Researcher: The target is NrdH-redoxin from Bacillaceae: MKKEVIIYTTTLCSVCAMVKTFFTNLNIPFQEVNIDFNPLAMVKLVSKTFRLTVPQTNINGEWVFGFNPGLMLEKWNALIK

The starting antibody Fv, numbered sequentially along each chain, is: VH: QVQLQQSDAELVKPGASVKISCKASGYTFTNYVMHWVKQKPEQGLEWIGYIFVATGFTKYNEKFKGKATLTADKSSSTAYMQLNSLTSEDSAVYFCKMNALDYWGQGTTLTVSS VL: DIVMTQSQKFMSTSLGNRVSVTCKASQNIQSFLAWFQQKPGQSPKTLIYSATSRHSGVPDRFTGSGSGTDFTLTINNVQSEDLAEYFCQQYYDQNFTFGGGTKLEIK

A model of the two together, with the target as the first chain:
């Protein structure tokens, strides 16, 4: 399985910007999904996590909420079978 | 222009500590991660760790935990690496490196001499 | 730890030739591999990231290839300024490890 990072964001989210900056500086590629203009993505996100706050980051199928670099790296480094 | 200017070469005795500096200019220091790398001629390059300057979050290579301590001073745009309990095995060239923009400092030669 | 092996420590070639520097990872690292060039007395310089992507300002005679465990840096039309040591580095597990290096000599 390939490593994957998806960051769910809104416009003008400073914590989201910090998460993106952290991954960029570590050369960890990510896809950004801005939910302000994507109601399908918003509904899918809430149906999976039951949370409306951002950032919510899916790392290799695991969720990390907010800016939590220790947990983000733990999930990034975890092997996927 | 982005520059990483490291402190001058050090000659120190075993058992001492040293603090190597890396002064950044030409970019917003707090927005980036600063890496540190050790180079020995016959053993090549080893990653020591990094600091995410905005938050002070650090990650270390396990081999260097207890040996190296990474800090940053936002007001002077300077990153620091302190090396403790020096031995001859710590004699090397040490680089700071800005990963996102991929700029390397010029290197700091550390010589630990008995 | 992920071990990066560069089996050739020294290589010698002539101007205009094509050379390939190899790097092998001890496990699948996908494409999370970078190549660095270090000229004598200088700091390292990034040539390639993501296994195949040239860094800004790097001549197109430098190409990276491979994925998984086997990676190659190819230098086409070797120039005199390519006299350097070449290192691979993985960033797959964020415990960055380097290959032992390959010194390129130019006859």

Modeller: Every structure and outcome here comes from computation, and none has been confirmed by experiment.

Researcher: Tell me whether heavy Val33Leu with heavy Thr55Ser gains or loses affinity.

Modeller: Neither; predicted affinity is about unchanged, so the starting design remains the current lead. Leu33 rests against target Asn25 and Leu26 as valine does, adding a backbone hydrogen bond to Asn25. Ser55, a methyl group smaller than threonine, still meets target Phe67.

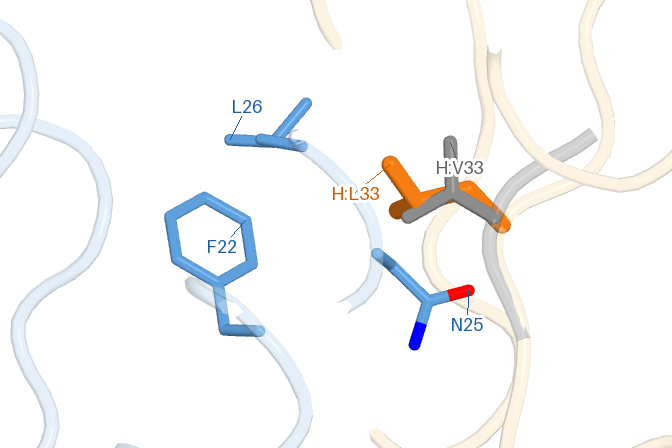
Heavy Val33Leu beside target Phe22, Asn25 and Leu26, with the old side chain gray, the new one orange and target residues blue. Only one of the repeated predictions is pictured each time, with dashes for its possible hydrogen bonds; the description keeps to bonds found in a majority of the models.

Researcher: Is heavy Tyr50Phe with light Asp93His worth synthesizing for tighter binding?

Modeller: Likely yes; predicted binding improves, and this becomes the current lead. Heavy Tyr50 in CDR-H2 contacts only target Leu26, whereas Phe50, without the hydroxyl, also reaches Phe22 and Leu73, a nonpolar helical surface. Light His93 lies against target Asn77 instead of making aspartate's backbone hydrogen bond to it, and nearby hydrogen bonds rearrange. This trial alone cannot divide the credit.

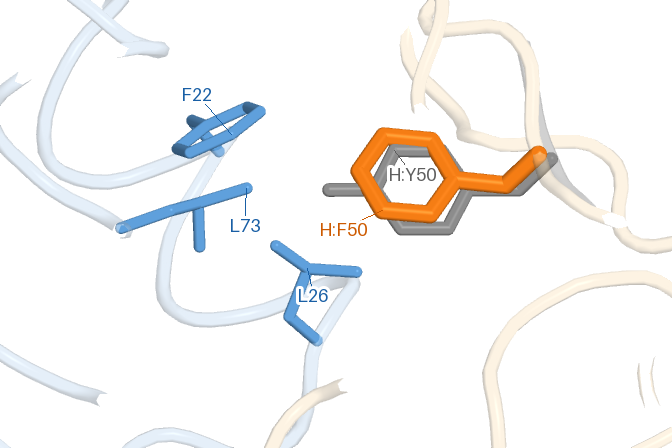
Heavy Tyr50Phe with target Phe22, Leu26 and Leu73.

Researcher: Does heavy Phe50Leu with light Gln30Leu outperform the current lead?

Modeller: No, it is predicted to do far worse. The edits remove the ring lying against target Phe22, Leu26 and Leu73, and the glutamine that hydrogen-bonds to the backbone of target Met1. The variant cannot be placed reliably on the target, so there are no new contacts to show which edit is responsible.

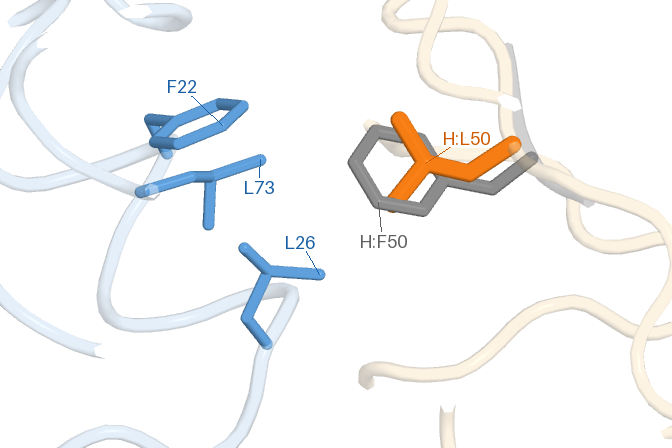
Heavy Phe50Leu with target Phe22, Leu26 and Leu73.

Researcher: I'm thinking about light Phe96Tyr. Worth it?

Modeller: Probably, yes. A gain in binding is predicted, and the edit joins the current lead. Phe96 in CDR-L3 has no consistent contact with the target, and the tyrosine only grazes target Leu26. So faint a contact does not explain the gain.

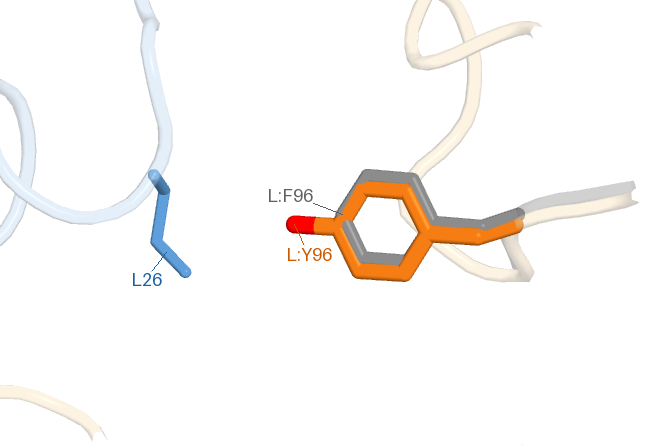
Light Phe96Tyr near target Leu26.

Researcher: Does heavy Phe57Tyr gain or lose affinity?

Modeller: Neither, by prediction, so Phe57 stays. This CDR-H2 ring covers target Phe22, Pro69, Gly70 and Leu73. Tyrosine lets go of Leu73 but holds the rest, suggesting that there is room for a hydroxyl here but little use for one.

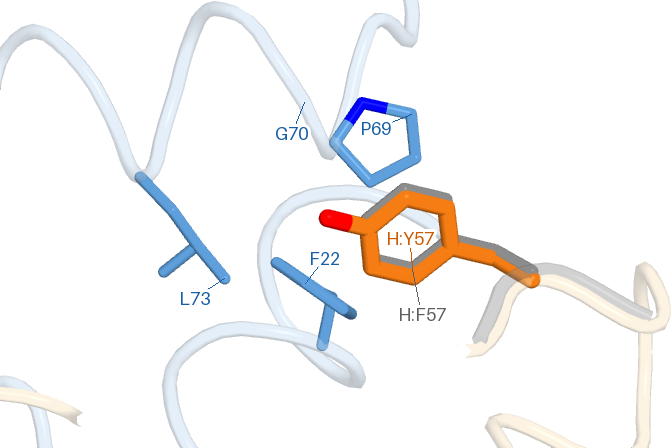
Heavy Phe57Tyr with target Phe22, Pro69, Gly70 and Leu73.

Researcher: Would the reversion heavy Phe50Tyr be worth making on its own?

Modeller: No, it is expected to bind far worse. Tyrosine keeps target Leu26 but loses Phe22 and Leu73, while light Gln94 shifts from target Trp76 to Leu73. A hydroxyl is costly to bury without a hydrogen-bond partner, which may keep the ring from settling into this patch. That points to Phe50 as a major source of the earlier paired gain.

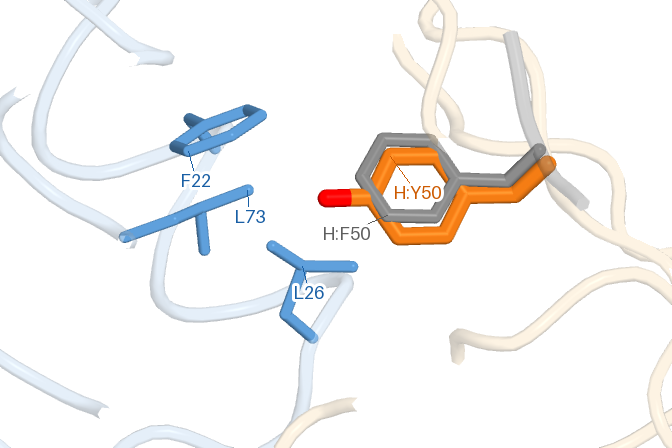
Heavy Phe50Tyr with target Phe22, Leu26 and Leu73.

Researcher: Does light Phe32Gln outperform the current lead?

Modeller: No, it underperforms in the prediction. Phe32 in CDR-L1 sits against target Pro29 and Trp76, whereas glutamine only brushes those residues and Asn27. Proline and tryptophan both pair well with an aromatic face, which a flexible, polar side chain probably cannot replace.

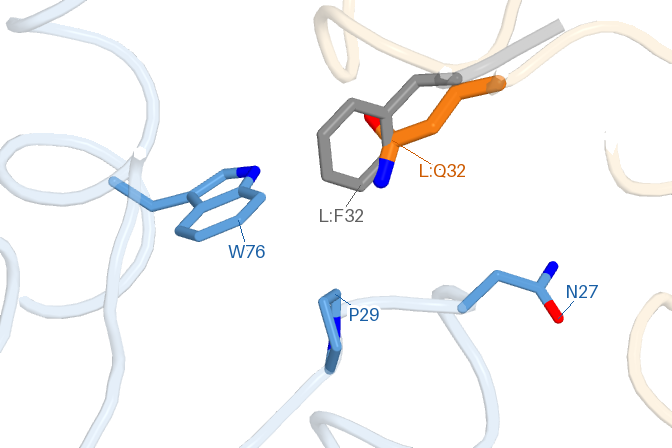
Light Phe32Gln with target Asn27, Pro29 and Trp76.

Researcher: What about light Tyr96Thr? Worth it?

Modeller: Probably not; binding is predicted to fall. The light touch on target Leu26 disappears, and light Gln94 moves off target Trp76 toward Leu73 and hydrogen-bonds to Asn77. Since tyrosine also beats phenylalanine here, its ring and hydroxyl together may support the loop's shape, though the contacts do not establish that.

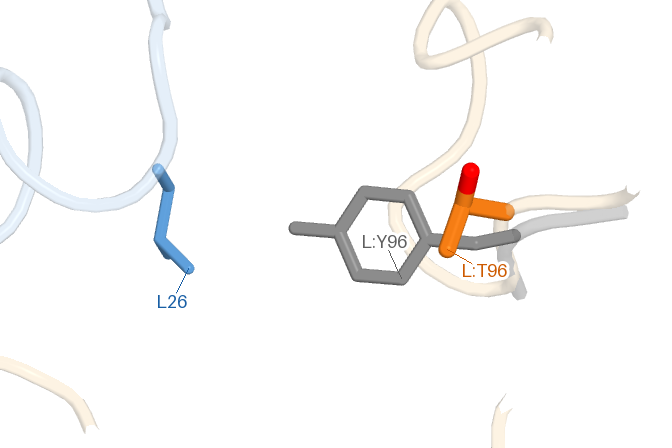
Light Tyr96Thr near target Leu26.

Researcher: Tell me whether light Gln94Thr gains or loses affinity.

Modeller: It gains predicted affinity and becomes the current lead. Gln94 in CDR-L3 leans on target Trp76 and Asn77, with a backbone hydrogen bond to Asn77. Threonine gives up Trp76, keeps its hold on Asn77 and adds a side-chain hydrogen bond to it. A short, branched side chain may present its hydroxyl with less loss of freedom than glutamine pays to position its amide.

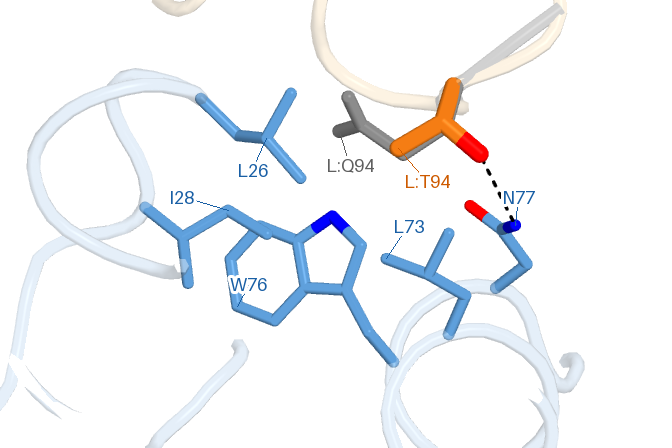
Light Gln94Thr with target Leu26, Ile28, Leu73, Trp76 and Asn77.

Researcher: Is heavy Phe52Met with heavy Asn99Arg worth synthesizing?

Modeller: No, it is predicted to bind worse. Phe52 in CDR-H2 spans target Met18, Thr21, Phe22 and Phe67, but methionine retains only the phenylalanines. Asn99 in CDR-H3 rests on target Asn25, while arginine just skims Asn25 and Asn27. Heavy Val33 also loses target Leu26, and heavy Phe57 loses target Phe22. The nonpolar interface seems to loosen, but either edit could be the cause.

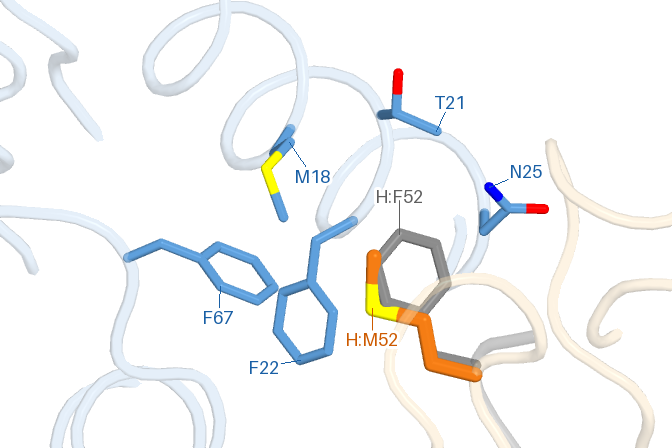
Heavy Phe52Met with target Met18, Thr21, Phe22, Asn25 and Phe67.

Researcher: Does heavy Asn99Arg alone outperform the current lead?

Modeller: No, they are predicted to perform alike, and Asn99 stays. Arginine makes only glancing contact with target Asn25, while heavy Val33 gains a backbone hydrogen bond to that residue. This implicates Phe52Met in the previous loss, probably because a slender methionine covers less surface than the ring.

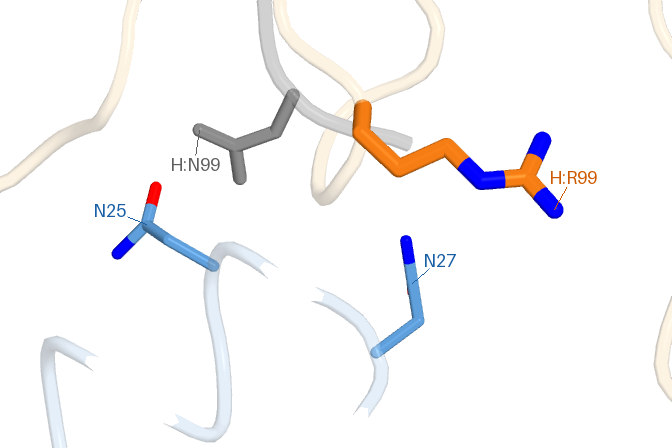
Heavy Asn99Arg with target Asn25 and Asn27.

Researcher: I'm considering heavy Phe50Tyr together with light Tyr91Thr. Worth it?

Modeller: Probably not; a large fall in binding is predicted. Heavy Tyr50 again loses target Phe22 and Leu73, and light Thr91 gives up tyrosine's contact with target Asn27. New hydrogen bonds from heavy Val33 to target Asn25 and from light Tyr96 to the target Leu26 backbone do not compensate. Phe50Tyr is very costly alone, so the effect of Tyr91Thr remains unknown.

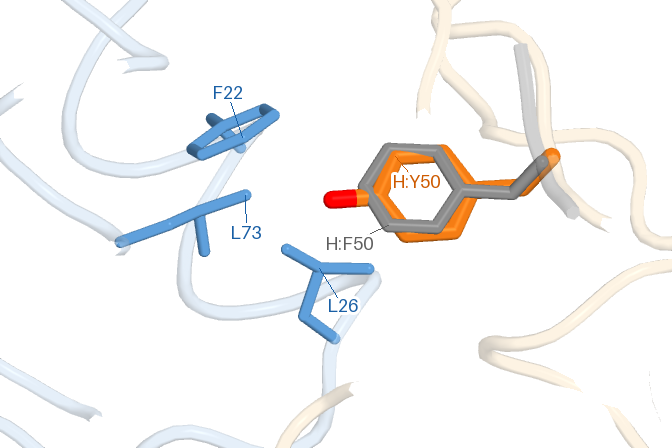
Heavy Phe50Tyr with target Phe22, Leu26 and Leu73.

Researcher: Does the reversion light His93Asp gain or lose affinity?

Modeller: Neither; computed affinity is about the same, and His93 is kept. Both side chains lie against target Asn77 despite their different shape and charge. The position appears tolerant, which further supports crediting heavy Phe50 for the gain when the two arrived together.

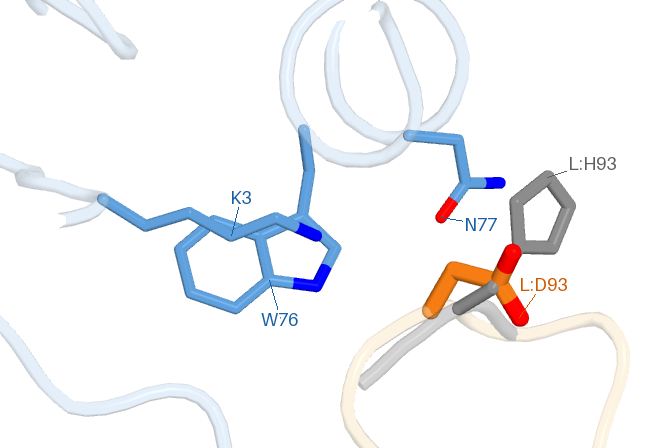
Light His93Asp with target Lys3, Trp76 and Asn77.

Researcher: Is heavy Phe50Trp worth making for tighter binding?

Modeller: No, it is expected to bind worse. Tryptophan still reaches target Phe22, Leu26 and Leu73, but heavy Phe52 loses target Thr21, and heavy Phe57 loses target Phe22 and Leu73. Light Gln30 gains a hydrogen bond to the target Met1 backbone, to no net benefit. The larger ring probably crowds its neighbors off the patch they share.

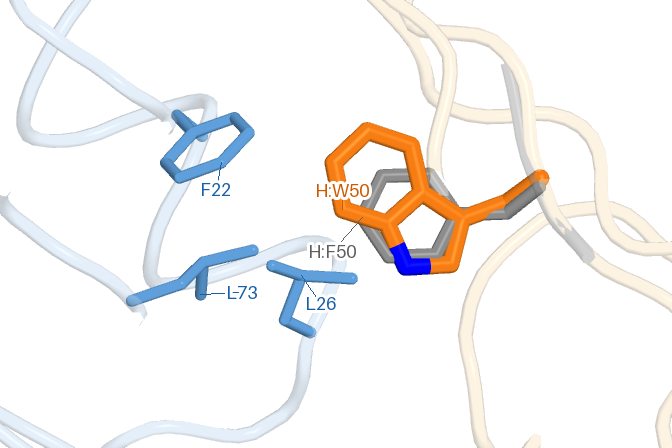
Heavy Phe50Trp with target Phe22, Leu26 and Leu73.

Researcher: Does heavy Thr55Val outperform the current lead?

Modeller: No, the predictions put them level, so Thr55 stays. Valine swaps the hydroxyl for a methyl group and meets the same target residues, Met18 and Phe67. The hydroxyl seems neither needed nor harmful here.

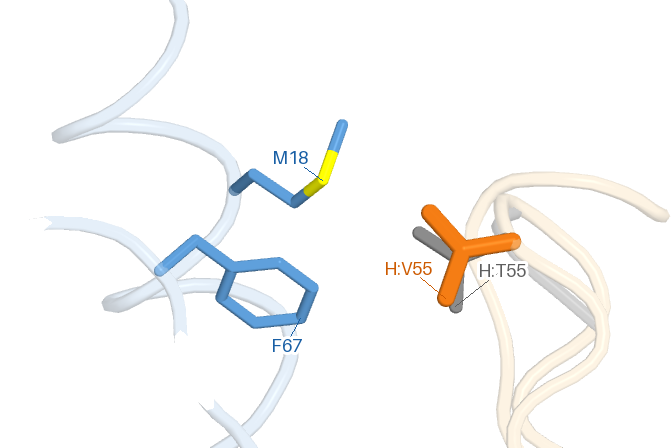
Heavy Thr55Val with target Met18 and Phe67.

Researcher: How about heavy Phe57Tyr again, now that light Thr94 is in place?

Modeller: Not for binding; no real change is expected, and Phe57 is retained. As before, tyrosine keeps target Phe22, Pro69 and Gly70 and releases Leu73. The hydroxyl that is so costly at heavy position 50 is tolerated here in both backgrounds.

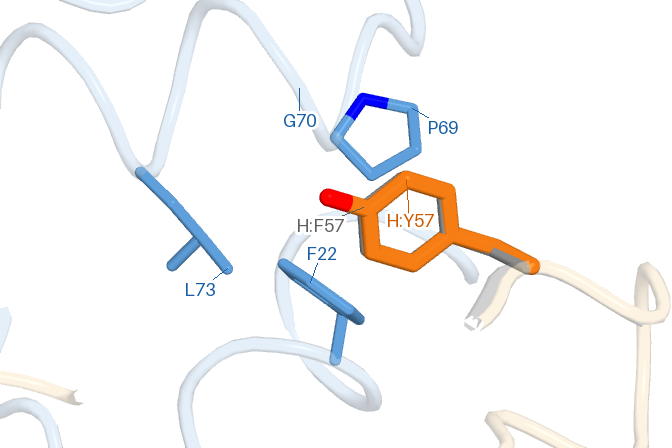
Heavy Phe57Tyr with target Phe22, Pro69, Gly70 and Leu73.

Researcher: Tell me whether heavy Phe57Leu gains or loses affinity.

Modeller: It loses predicted affinity. Leucine holds target Phe22 and Pro69 but not Gly70 or Leu73, and heavy Phe52 slips off target Met18 and Thr21. Tyrosine loses Leu73 without penalty, so the likelier cause is the missing flat ring, which can lie close over glycine and may steady Phe52.

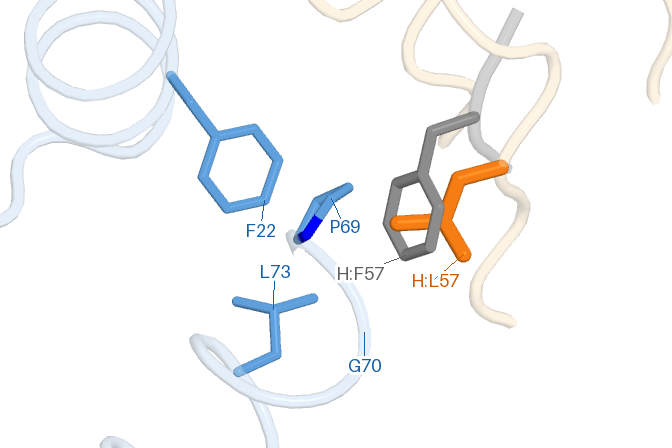
Heavy Phe57Leu with target Phe22, Pro69, Gly70 and Leu73.

Researcher: Is heavy Tyr32Phe worth synthesizing?

Modeller: Probably not; predicted binding looks unchanged, so Tyr32 stays. This CDR-H1 tyrosine rests against target Asn25, and phenylalanine makes only marginal contact there. The hydroxyl apparently contributes little.

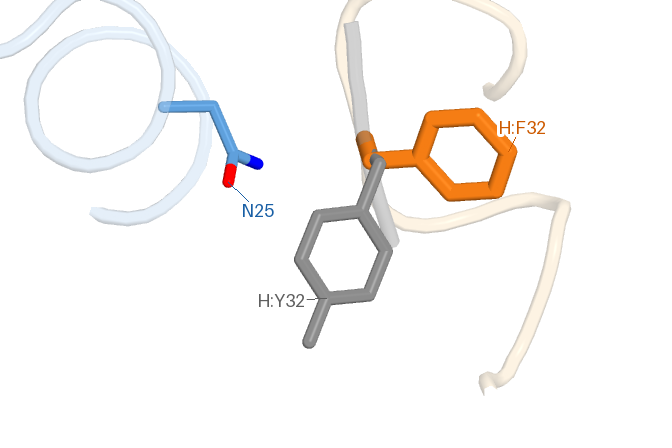
Heavy Tyr32Phe beside target Asn25.

Researcher: Which design comes out best overall?

Modeller: The one carrying heavy Tyr50Phe and light Asp93His, Gln94Thr and Phe96Tyr. It is predicted to bind far better than the start, and its interface is modelled with confidence. Its sequence is: VH: QVQLQQSDAELVKPGASVKISCKASGYTFTNYVMHWVKQKPEQGLEWIGFIFVATGFTKYNEKFKGKATLTADKSSSTAYMQLNSLTSEDSAVYFCKMNALDYWGQGTTLTVSS VL: DIVMTQSQKFMSTSLGNRVSVTCKASQNIQSFLAWFQQKPGQSPKTLIYSATSRHSGVPDRFTGSGSGTDFTLTINNVQSEDLAEYFCQQYYHTNYTFGGGTKLEIK

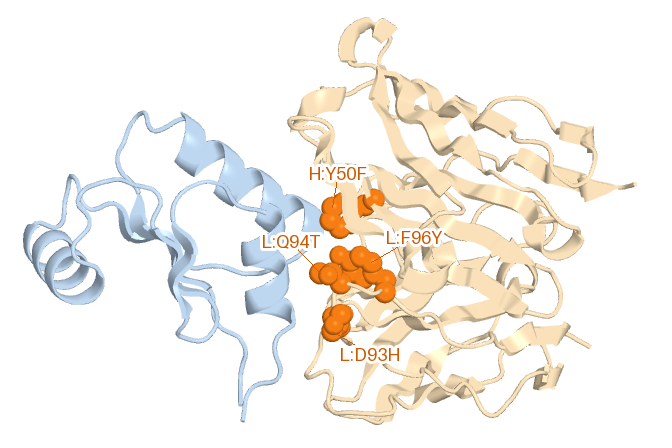
The whole final complex, with the target pale blue, the binder pale orange and side chains that differ from the start as orange spheres.

Researcher: What does this target want from a binder?

Modeller: The predictions favor a cluster of aromatic rings from CDR-H2 over the nonpolar surface around target Met18, Phe22, Leu26, Phe67, Pro69 and Leu73. Heavy position 50 is the most demanding: phenylalanine fits, tryptophan seems too bulky and tyrosine is heavily penalized. Heavy 52 appears to prefer phenylalanine to methionine, and heavy 57 accepts phenylalanine or tyrosine but suffers with leucine.

On the light chain, they favor phenylalanine at 32 against target Pro29 and Trp76, threonine at 94 hydrogen-bonding to target Asn77, and tyrosine at 96, for reasons the contacts leave open. Heavy 32, 55 and 99 and light 93 tolerate the single edits tried, without predicted gain. Avoid trading the key rings for smaller or more flexible side chains, and avoid pushing an unpartnered hydroxyl into the middle of the nonpolar patch.